# Designing a minibinder for an amino-acid N-acetyltransferase

The target is an amino-acid N-acetyltransferase from Burkholderiaceae.

Target sequence: MKIRAAKDDDLVGIKSLLATCDLPTEDVTTVLIPRFLVAVDDGAATVGSVCLEHLGADALLRSLAVALHLRAAGLGTSLLLAIEREARAMNYGSLWLLTASASQFFANHGYSAVERTDVPDKVRETAQFVRLCPSTAVCMRKHFA

Starting binder: NPPRRFLLEQAKLSPRTEELLDAAFDAYFNIRLNRGDPEARRRYRRRLRRILRELARENPEAARALRAWLAAQ

This is the structural model for those sequences.
């Protein structure tokens, strides 16, 4: 199992993985690929993904997905830690995310829920917030000091 | 004490300048992600240099700020 930067040829595999995980795919194009990490198995299948979008001084973590048959293997934690390392190196102040079903996973990694009325305009204006994620998704943030 | 990258967002920026900054950050992100692939890193370093030259023509202040940020990394 190897985590690496996504390449344009990974686009189909990323979209297939995200769809299987009921995550948004409609804005995932080659423009977004430079912002992805992927996990690939020995057969070169895309079995994990995570994406980081710039939000000024902060970033949006999105599209964290793990193939259903691999969820017990800790790949989600590995992808999260990898993308957080890169976020720190980029000097982002905070990571923001929306999750419908994984709030406990992110809470276990230091993310805190933020009431929608307290979410900054920059996050509220993202496609993830406005239309791509369900209205019941929880907005969470991790501050990097 | 905001991140140094935050300094680039204090000025009102043209859409072209914003596009160039986004492309530059994408290139830098990929230089870091590809530390095990020297050829990929060289491609992204060349892309970053081209973006910096274009940014310097479009918005010299933004180019100076980005170069300072990169040097601090």
């Amino acid at each position: 199992m190897k985590i690496r930067a996504a390449k344009d040829d990974d686009l189909v595999g990323i979209k297939s993985l995200l769809a299987t995980c009921d995550l948004p795919t409609e804005d995932v194009t080659t423009v977004l690929i430079p912002r992805f990490l992927v996990a690939v198995d020995d057969g070169a299948a895309t079995v994990g993904s995570v994406c980081l979008e710039h939000l000024g001084a902060d970033a949006l973590l999105r599209s964290l997905a793990v193939a259903l048959h691999l969820r017990a293997a800790g790949l989600g934690t590995s992808l999260l830690l990898a993308i957080e390392r890169e976020a720190r190196a980029m000097n982002y102040g905070s990571l923001w995310l929306l999750t419908a079903s994984a709030s406990q996973f992110f809470a276990n990694h230091g993310y805190s829920a933020v009431e929608r009325t307290d979410v900054p305009d920059k996050v509220r204006e993202t496609a993830q917030f406005v239309r791509l994620c369900p209205s019941t998704a929880v907005c969470m943030r991790k501050h990097f000091a | 004490n905001p991140p140094r990258r935050f300094l680039l967002e204090q000025a009102k920026l043209s859409p072209r300048t914003e596009e160039l900054l986004d492309a530059a950050f994408d290139a830098y992100f990929n230089i870091r992600l590809n530390r095990g692939d020297p050829e990929a890193r060289r491609r992204y370093r060349r892309r970053l240099r081209r973006i910096l030259r274009e940014l310097a023509r479009e918005n010299p202040e933004a180019a100076r700020a980005l170069r300072a940020w990169l040097a601090a990394q």

Every structure and effect described here is a prediction, and none comes from a measurement.

## The aromatic and charged face

What happens when the starting binder takes D26E, F29R and W69Y together? Predicted binding is weaker, so the start remains the incumbent, the best design so far. In it, binder D26 forms a salt bridge with target R35, binder F29 lies against target R35, I83, E86 and M90, and binder W69 meets target M90 and N91. The candidate cannot be placed reliably. Burying a charge where the phenyl ring sat may be costly, but the replacements cannot be judged separately.

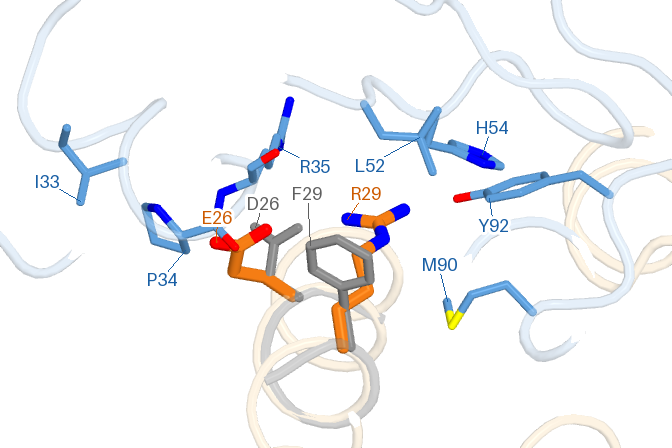
F29R and D26E are laid onto the earlier pose near target R35 and M90, with old side chains gray, new ones orange and target residues blue. Throughout, dashed lines are the polar contacts of just the one model drawn; only those that persist from model to model count as bonds in the text.

How does R32G fare alongside W69Y? The predicted effect is strongly negative. Binder R32 pairs with target E86 and rests on target A89, while binder W69 hydrogen-bonds to target N91. Glycine cannot form that salt bridge, and tyrosine puts its polar group elsewhere, which may explain why no dependable pose emerges.

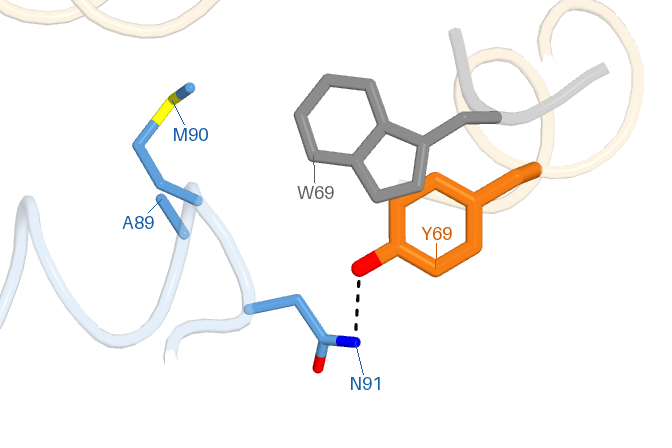
W69Y is shown beside target A89, M90 and N91.

What about F29I with R35H? This pair is predicted to be very harmful, and the binder's position becomes uncertain. Isoleucine stays hydrophobic but lacks the flat ring that meets target I83 and M90. The binder's own R35, in a loop, forms another salt bridge to target E86, which a shorter, mostly neutral histidine is unlikely to keep.

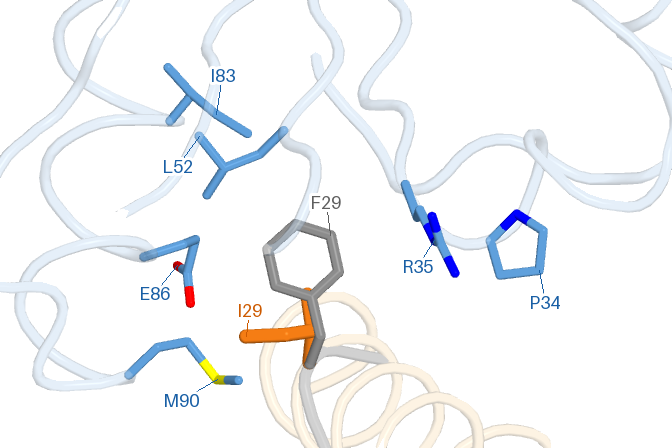
F29I is overlaid on the earlier pose among target R35, I83, E86 and M90.

## The first helix and its neighbour

What do N1P and L8Y do? Predicted binding is stronger, and both replacements pass into a new incumbent. Neither original residue has a steady target contact, nor does the new proline. Binder Y8, on helix 1, now lies against target G56, and binder R4 gains a backbone hydrogen bond to target N91. Glycine leaves the target's backbone exposed, plausibly a good surface for a ring, although the tyrosine is not tested alone.

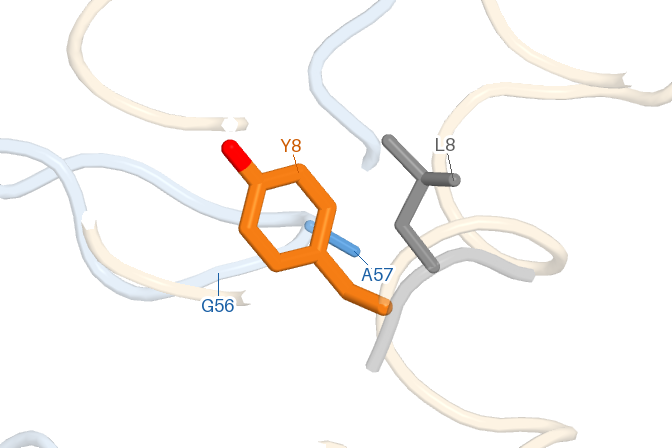
L8Y appears next to target G56 and A57.

How does the incumbent respond to Y8D and F29W? The predicted effect is negative. Aspartate at binder position 8 loses the contact with target G56. Binder W29 still finds a seat, against target L52, I83, E86 and M90, and hydrogen-bonds to the backbone of target P34. However, binder R4 lets go of target N91 and Y92, so losses near the binder's N-terminus may outweigh anything the larger ring adds.

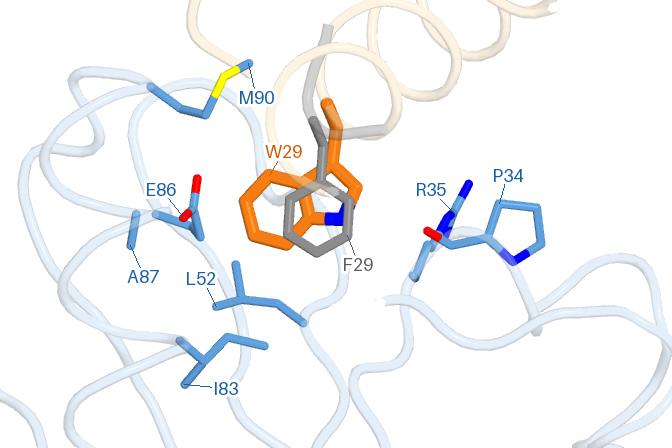
F29W is drawn among target P34, L52, I83, E86 and M90.

## Along the second helix

What follows from F25L with N34D? Predicted binding is much weaker, with no trustworthy placement. In the incumbent, binder F25 presses on target M90, whereas binder N34 only grazes target A5. Aromatic rings often pack well with methionine, so leucine may fit less closely, but the added negative charge could matter too.

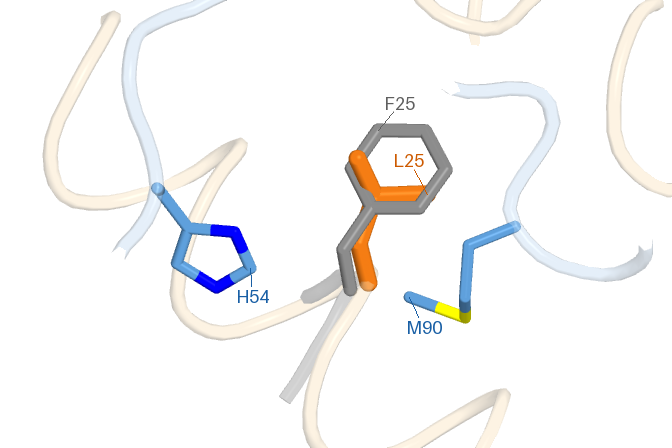
F25L is superimposed on the earlier pose near target H54 and M90.

Suppose the candidate carries F29Y and R32M instead? The combination is predicted to be very harmful, and its arrangement on the target is unresolved. Tyrosine may push a hydroxyl into the nonpolar surroundings of target I83 and M90. Methionine might still cover target A89, but cannot replace arginine's charge pairing with target E86.

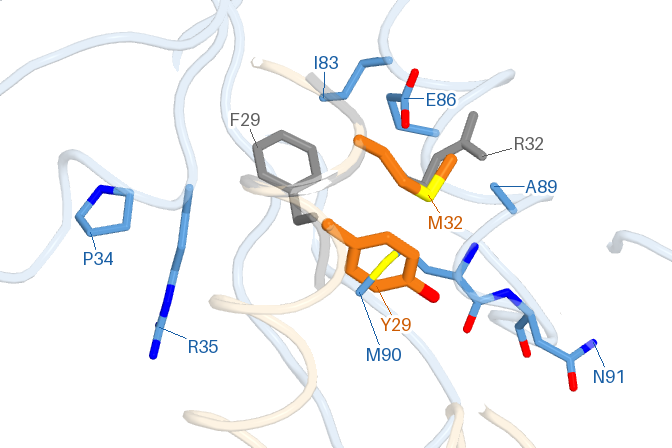
F29Y and R32M are laid onto the earlier pose by target I83, E86, A89 and M90.

What if two polar side chains grow longer, through D26E and N30R? The predicted effect is large and negative. In the incumbent, binder D26 pairs with target R35 and hydrogen-bonds to target H54, while binder N30 bonds to the backbone of target P34. Longer side chains may overshoot these partners, though there is no reliable candidate complex to check.

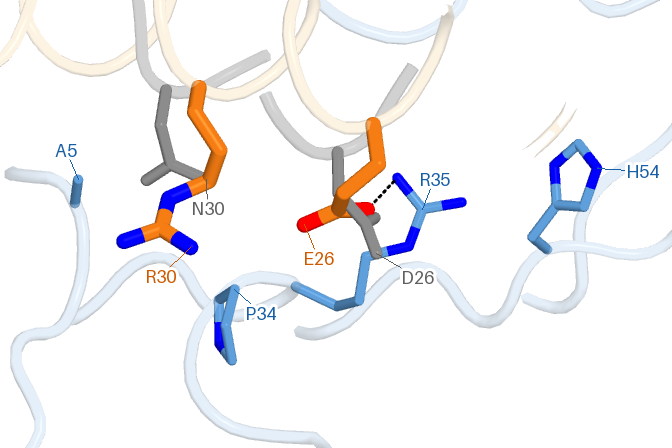
N30R and D26E are shown with target P34, R35 and H54.

How do F25W and N30Q compare with the incumbent? Predicted binding is weaker. Both keep their chemical class while adding size, at positions that contact target M90 and the backbone of target P34, respectively. The candidate's pose is uncertain, so a poorer geometric fit is only a possible explanation.

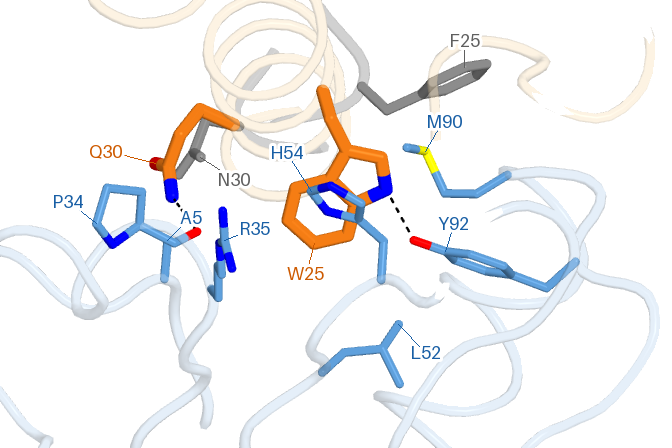
F25W and N30Q appear near target P34, H54 and M90.

What comes of P2N with N30K? Predicted binding is much stronger, and this candidate becomes the incumbent. Binder P2 has no steady partner, but asparagine there hydrogen-bonds to the backbone of target N91, while binder R4 loses its backbone bond to that residue. Binder K30 lies against target P34 in place of the old hydrogen bond, and binder L33 shifts from target A5 to target R35. The new loop contact may help, as may lysine's flexible hydrocarbon stem against proline; neither is isolated.

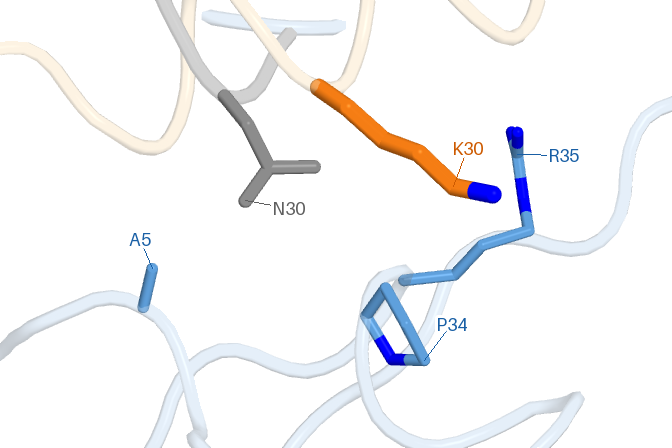
N30K is drawn beside target A5, P34 and R35.

## The centre of the interface

What is the effect of N2F with F29W? Predicted binding becomes far weaker, and no settled pose is found. Phenylalanine has no side-chain group to bond with the backbone of target N91. Binder F29 now sits against target R35, L52 and M90, where tryptophan may be too bulky. Both candidates containing F29W also alter a contact near the N-terminus, so its own cost remains unknown.

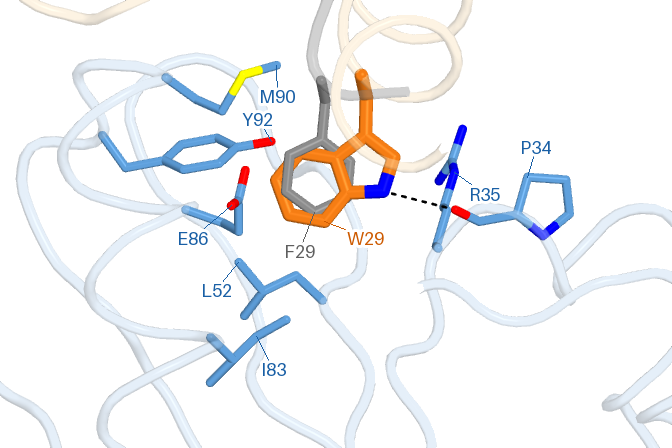
F29W is shown among target R35, L52, E86 and M90.

Where do F29R, Y44F and W69K lead? Together they are predicted to be very harmful, leaving the binding mode unclear. Two binder rings that cover target M90 become flexible, positive side chains, probably poor partners for methionine. Binder Y44, on helix 3, only brushes target P34, making its lost hydroxyl a less obvious cause.

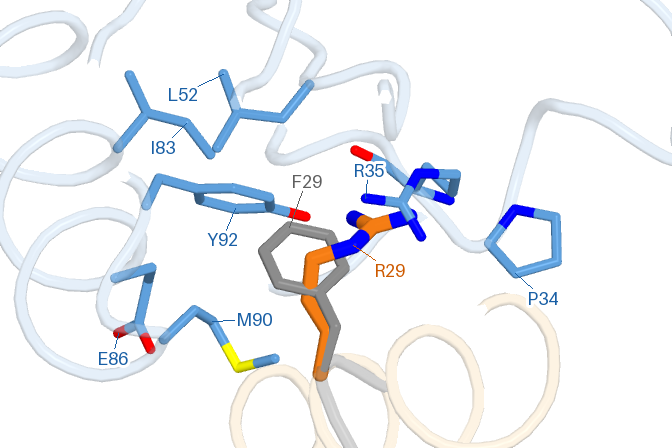
F29R is overlaid on the earlier pose near target R35, L52 and M90.

And a candidate with F29P, R32F and D37N? The predicted effect is strongly negative, without a credible placement. Proline removes the central ring and may distort helix 2, while phenylalanine at binder position 32 cannot form the salt bridge to target E86. Binder D37 has only a marginal contact with target K7 to lose.

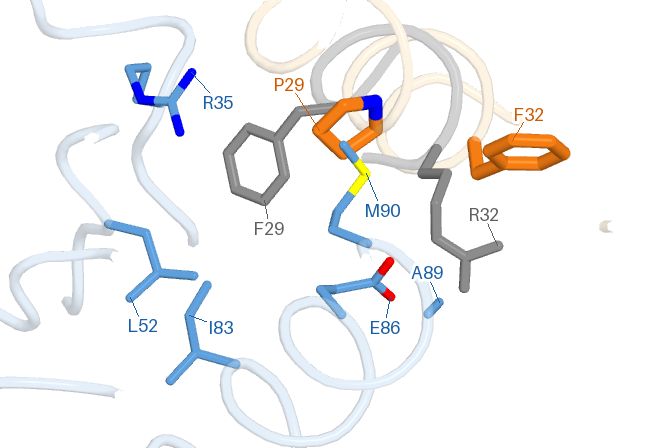
F29P and R32F are set onto the earlier pose beside target L52, E86, A89 and M90.

What changes with E9A and L33R? Predicted binding is much weaker. Binder position 9 has no steady contact before or after. Binder L33 nestles against target R35, L37 and E86; arginine instead touches target A5, bonds to the backbone of target P34 and pairs with target E86. Binder R5 also gains a bond to the backbone of target F144. Yet binder F29, K30 and R32 lose their packing with target L52, P34 and A89, respectively. The added polar contacts apparently fail to repay that loss.

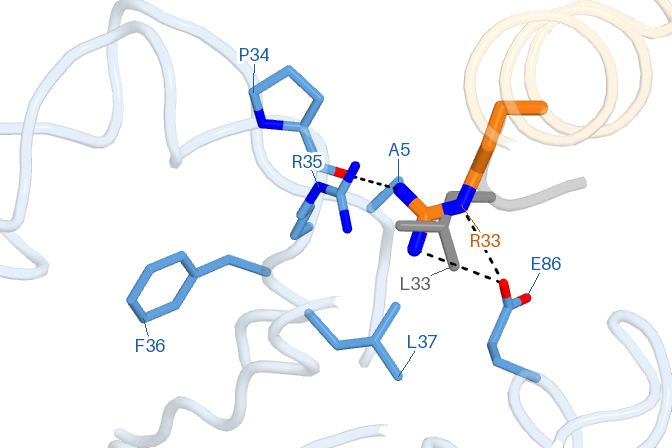
L33R appears with target A5, P34, L37 and E86.

How does D26W work out with F29K? The pair is predicted to do great harm, and the complex is too uncertain to read. Tryptophan removes the charge that complements target R35, and lysine brings a like charge near that arginine while giving up the ring against target L52 and M90. Either could account for the result.

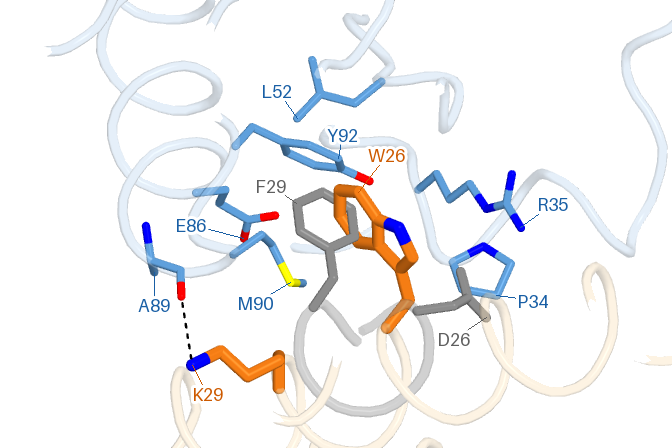
D26W and F29K are drawn near target R35, L52 and M90.

## The flanks of the interface

What results from Y28A, G36D and A65I? The predicted effect is positive, and all three are carried forward. Binder Y28 leans on target M90, which alanine scarcely reaches. Binder positions 36, in a loop, and 65, on helix 4, have no steady target contact in either form. Binder F25 also stops packing against target M90, as does binder W69 against target N91. These contacts do not explain the gain.

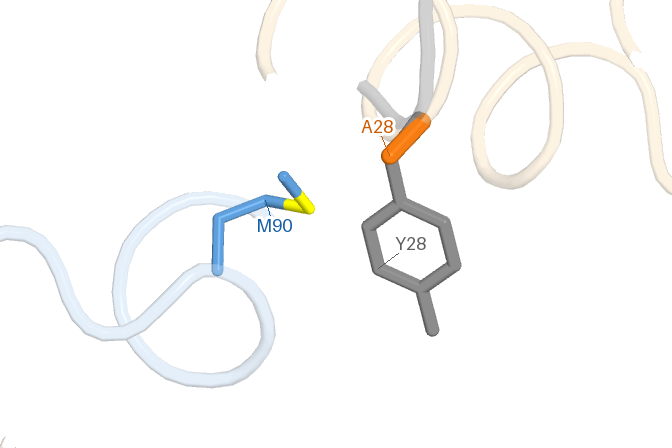
Y28A is shown beside target M90.

What does E18R do in company with D26E? Predicted binding is weaker, and the incumbent stays. Binder position 18 goes from no steady contact to skimming target L55 and G56. Binder E26 keeps its charge but retains only a glancing contact with target R35 in place of the salt bridge, and binder L33 loses its packing on that arginine. This suggests that length matters as well as charge at position 26.

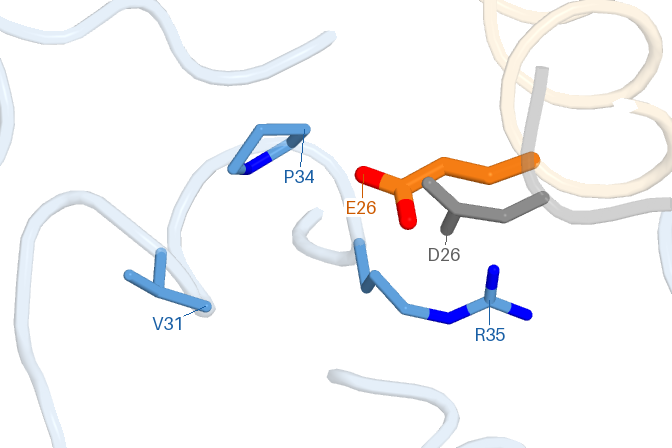
D26E appears near target V31, P34 and R35.

## The whole interface

The best design carries N1P, P2N, L8Y, Y28A, N30K, G36D and A65I. Its predicted binding is much stronger than that of the start, and its interface is modelled with confidence.

Final binder: PNPRRFLYEQAKLSPRTEELLDAAFDAAFKIRLNRDDPEARRRYRRRLRRILRELARENPEAARILRAWLAAQ

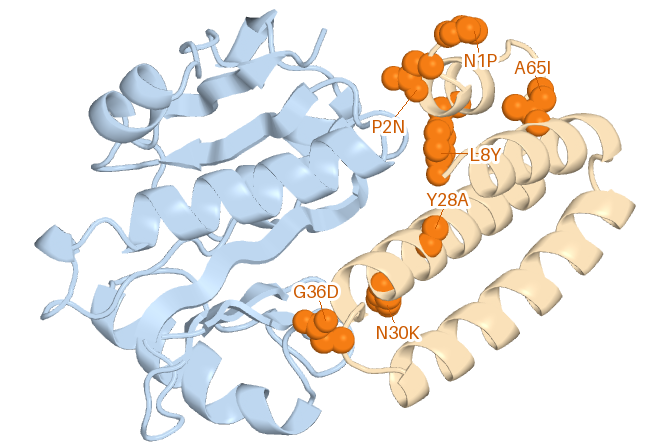
The final complex shows the target in pale blue and the binder in pale orange, with side chains that differ from the start as orange spheres.

The predictions favor a nonpolar centre on binder helix 2: phenylalanine at 29 against target R35, L52 and M90, and leucine at 33 against target R35, L37 and E86. Around it they favor a short acid at binder position 26 for target R35, arginines at 32 and 35 for target E86, and lysine at 30 along target P34. Binder W69 covers target M90 and bonds to target N91.

Near the binder's N-terminus, the favored design has asparagine at 2 for the backbone of target N91, with arginine at 4 and tyrosine at 8 engaging target H54, G56 and A57. Binder D22 also bonds to target H54.

Because replacements always come in groups, these preferences are inferences. With that limit, the predictions argue against replacing binder F29 or W69, lengthening binder D26, removing the arginines that face target E86, or trading the packing of binder L33 for extra polar bonds.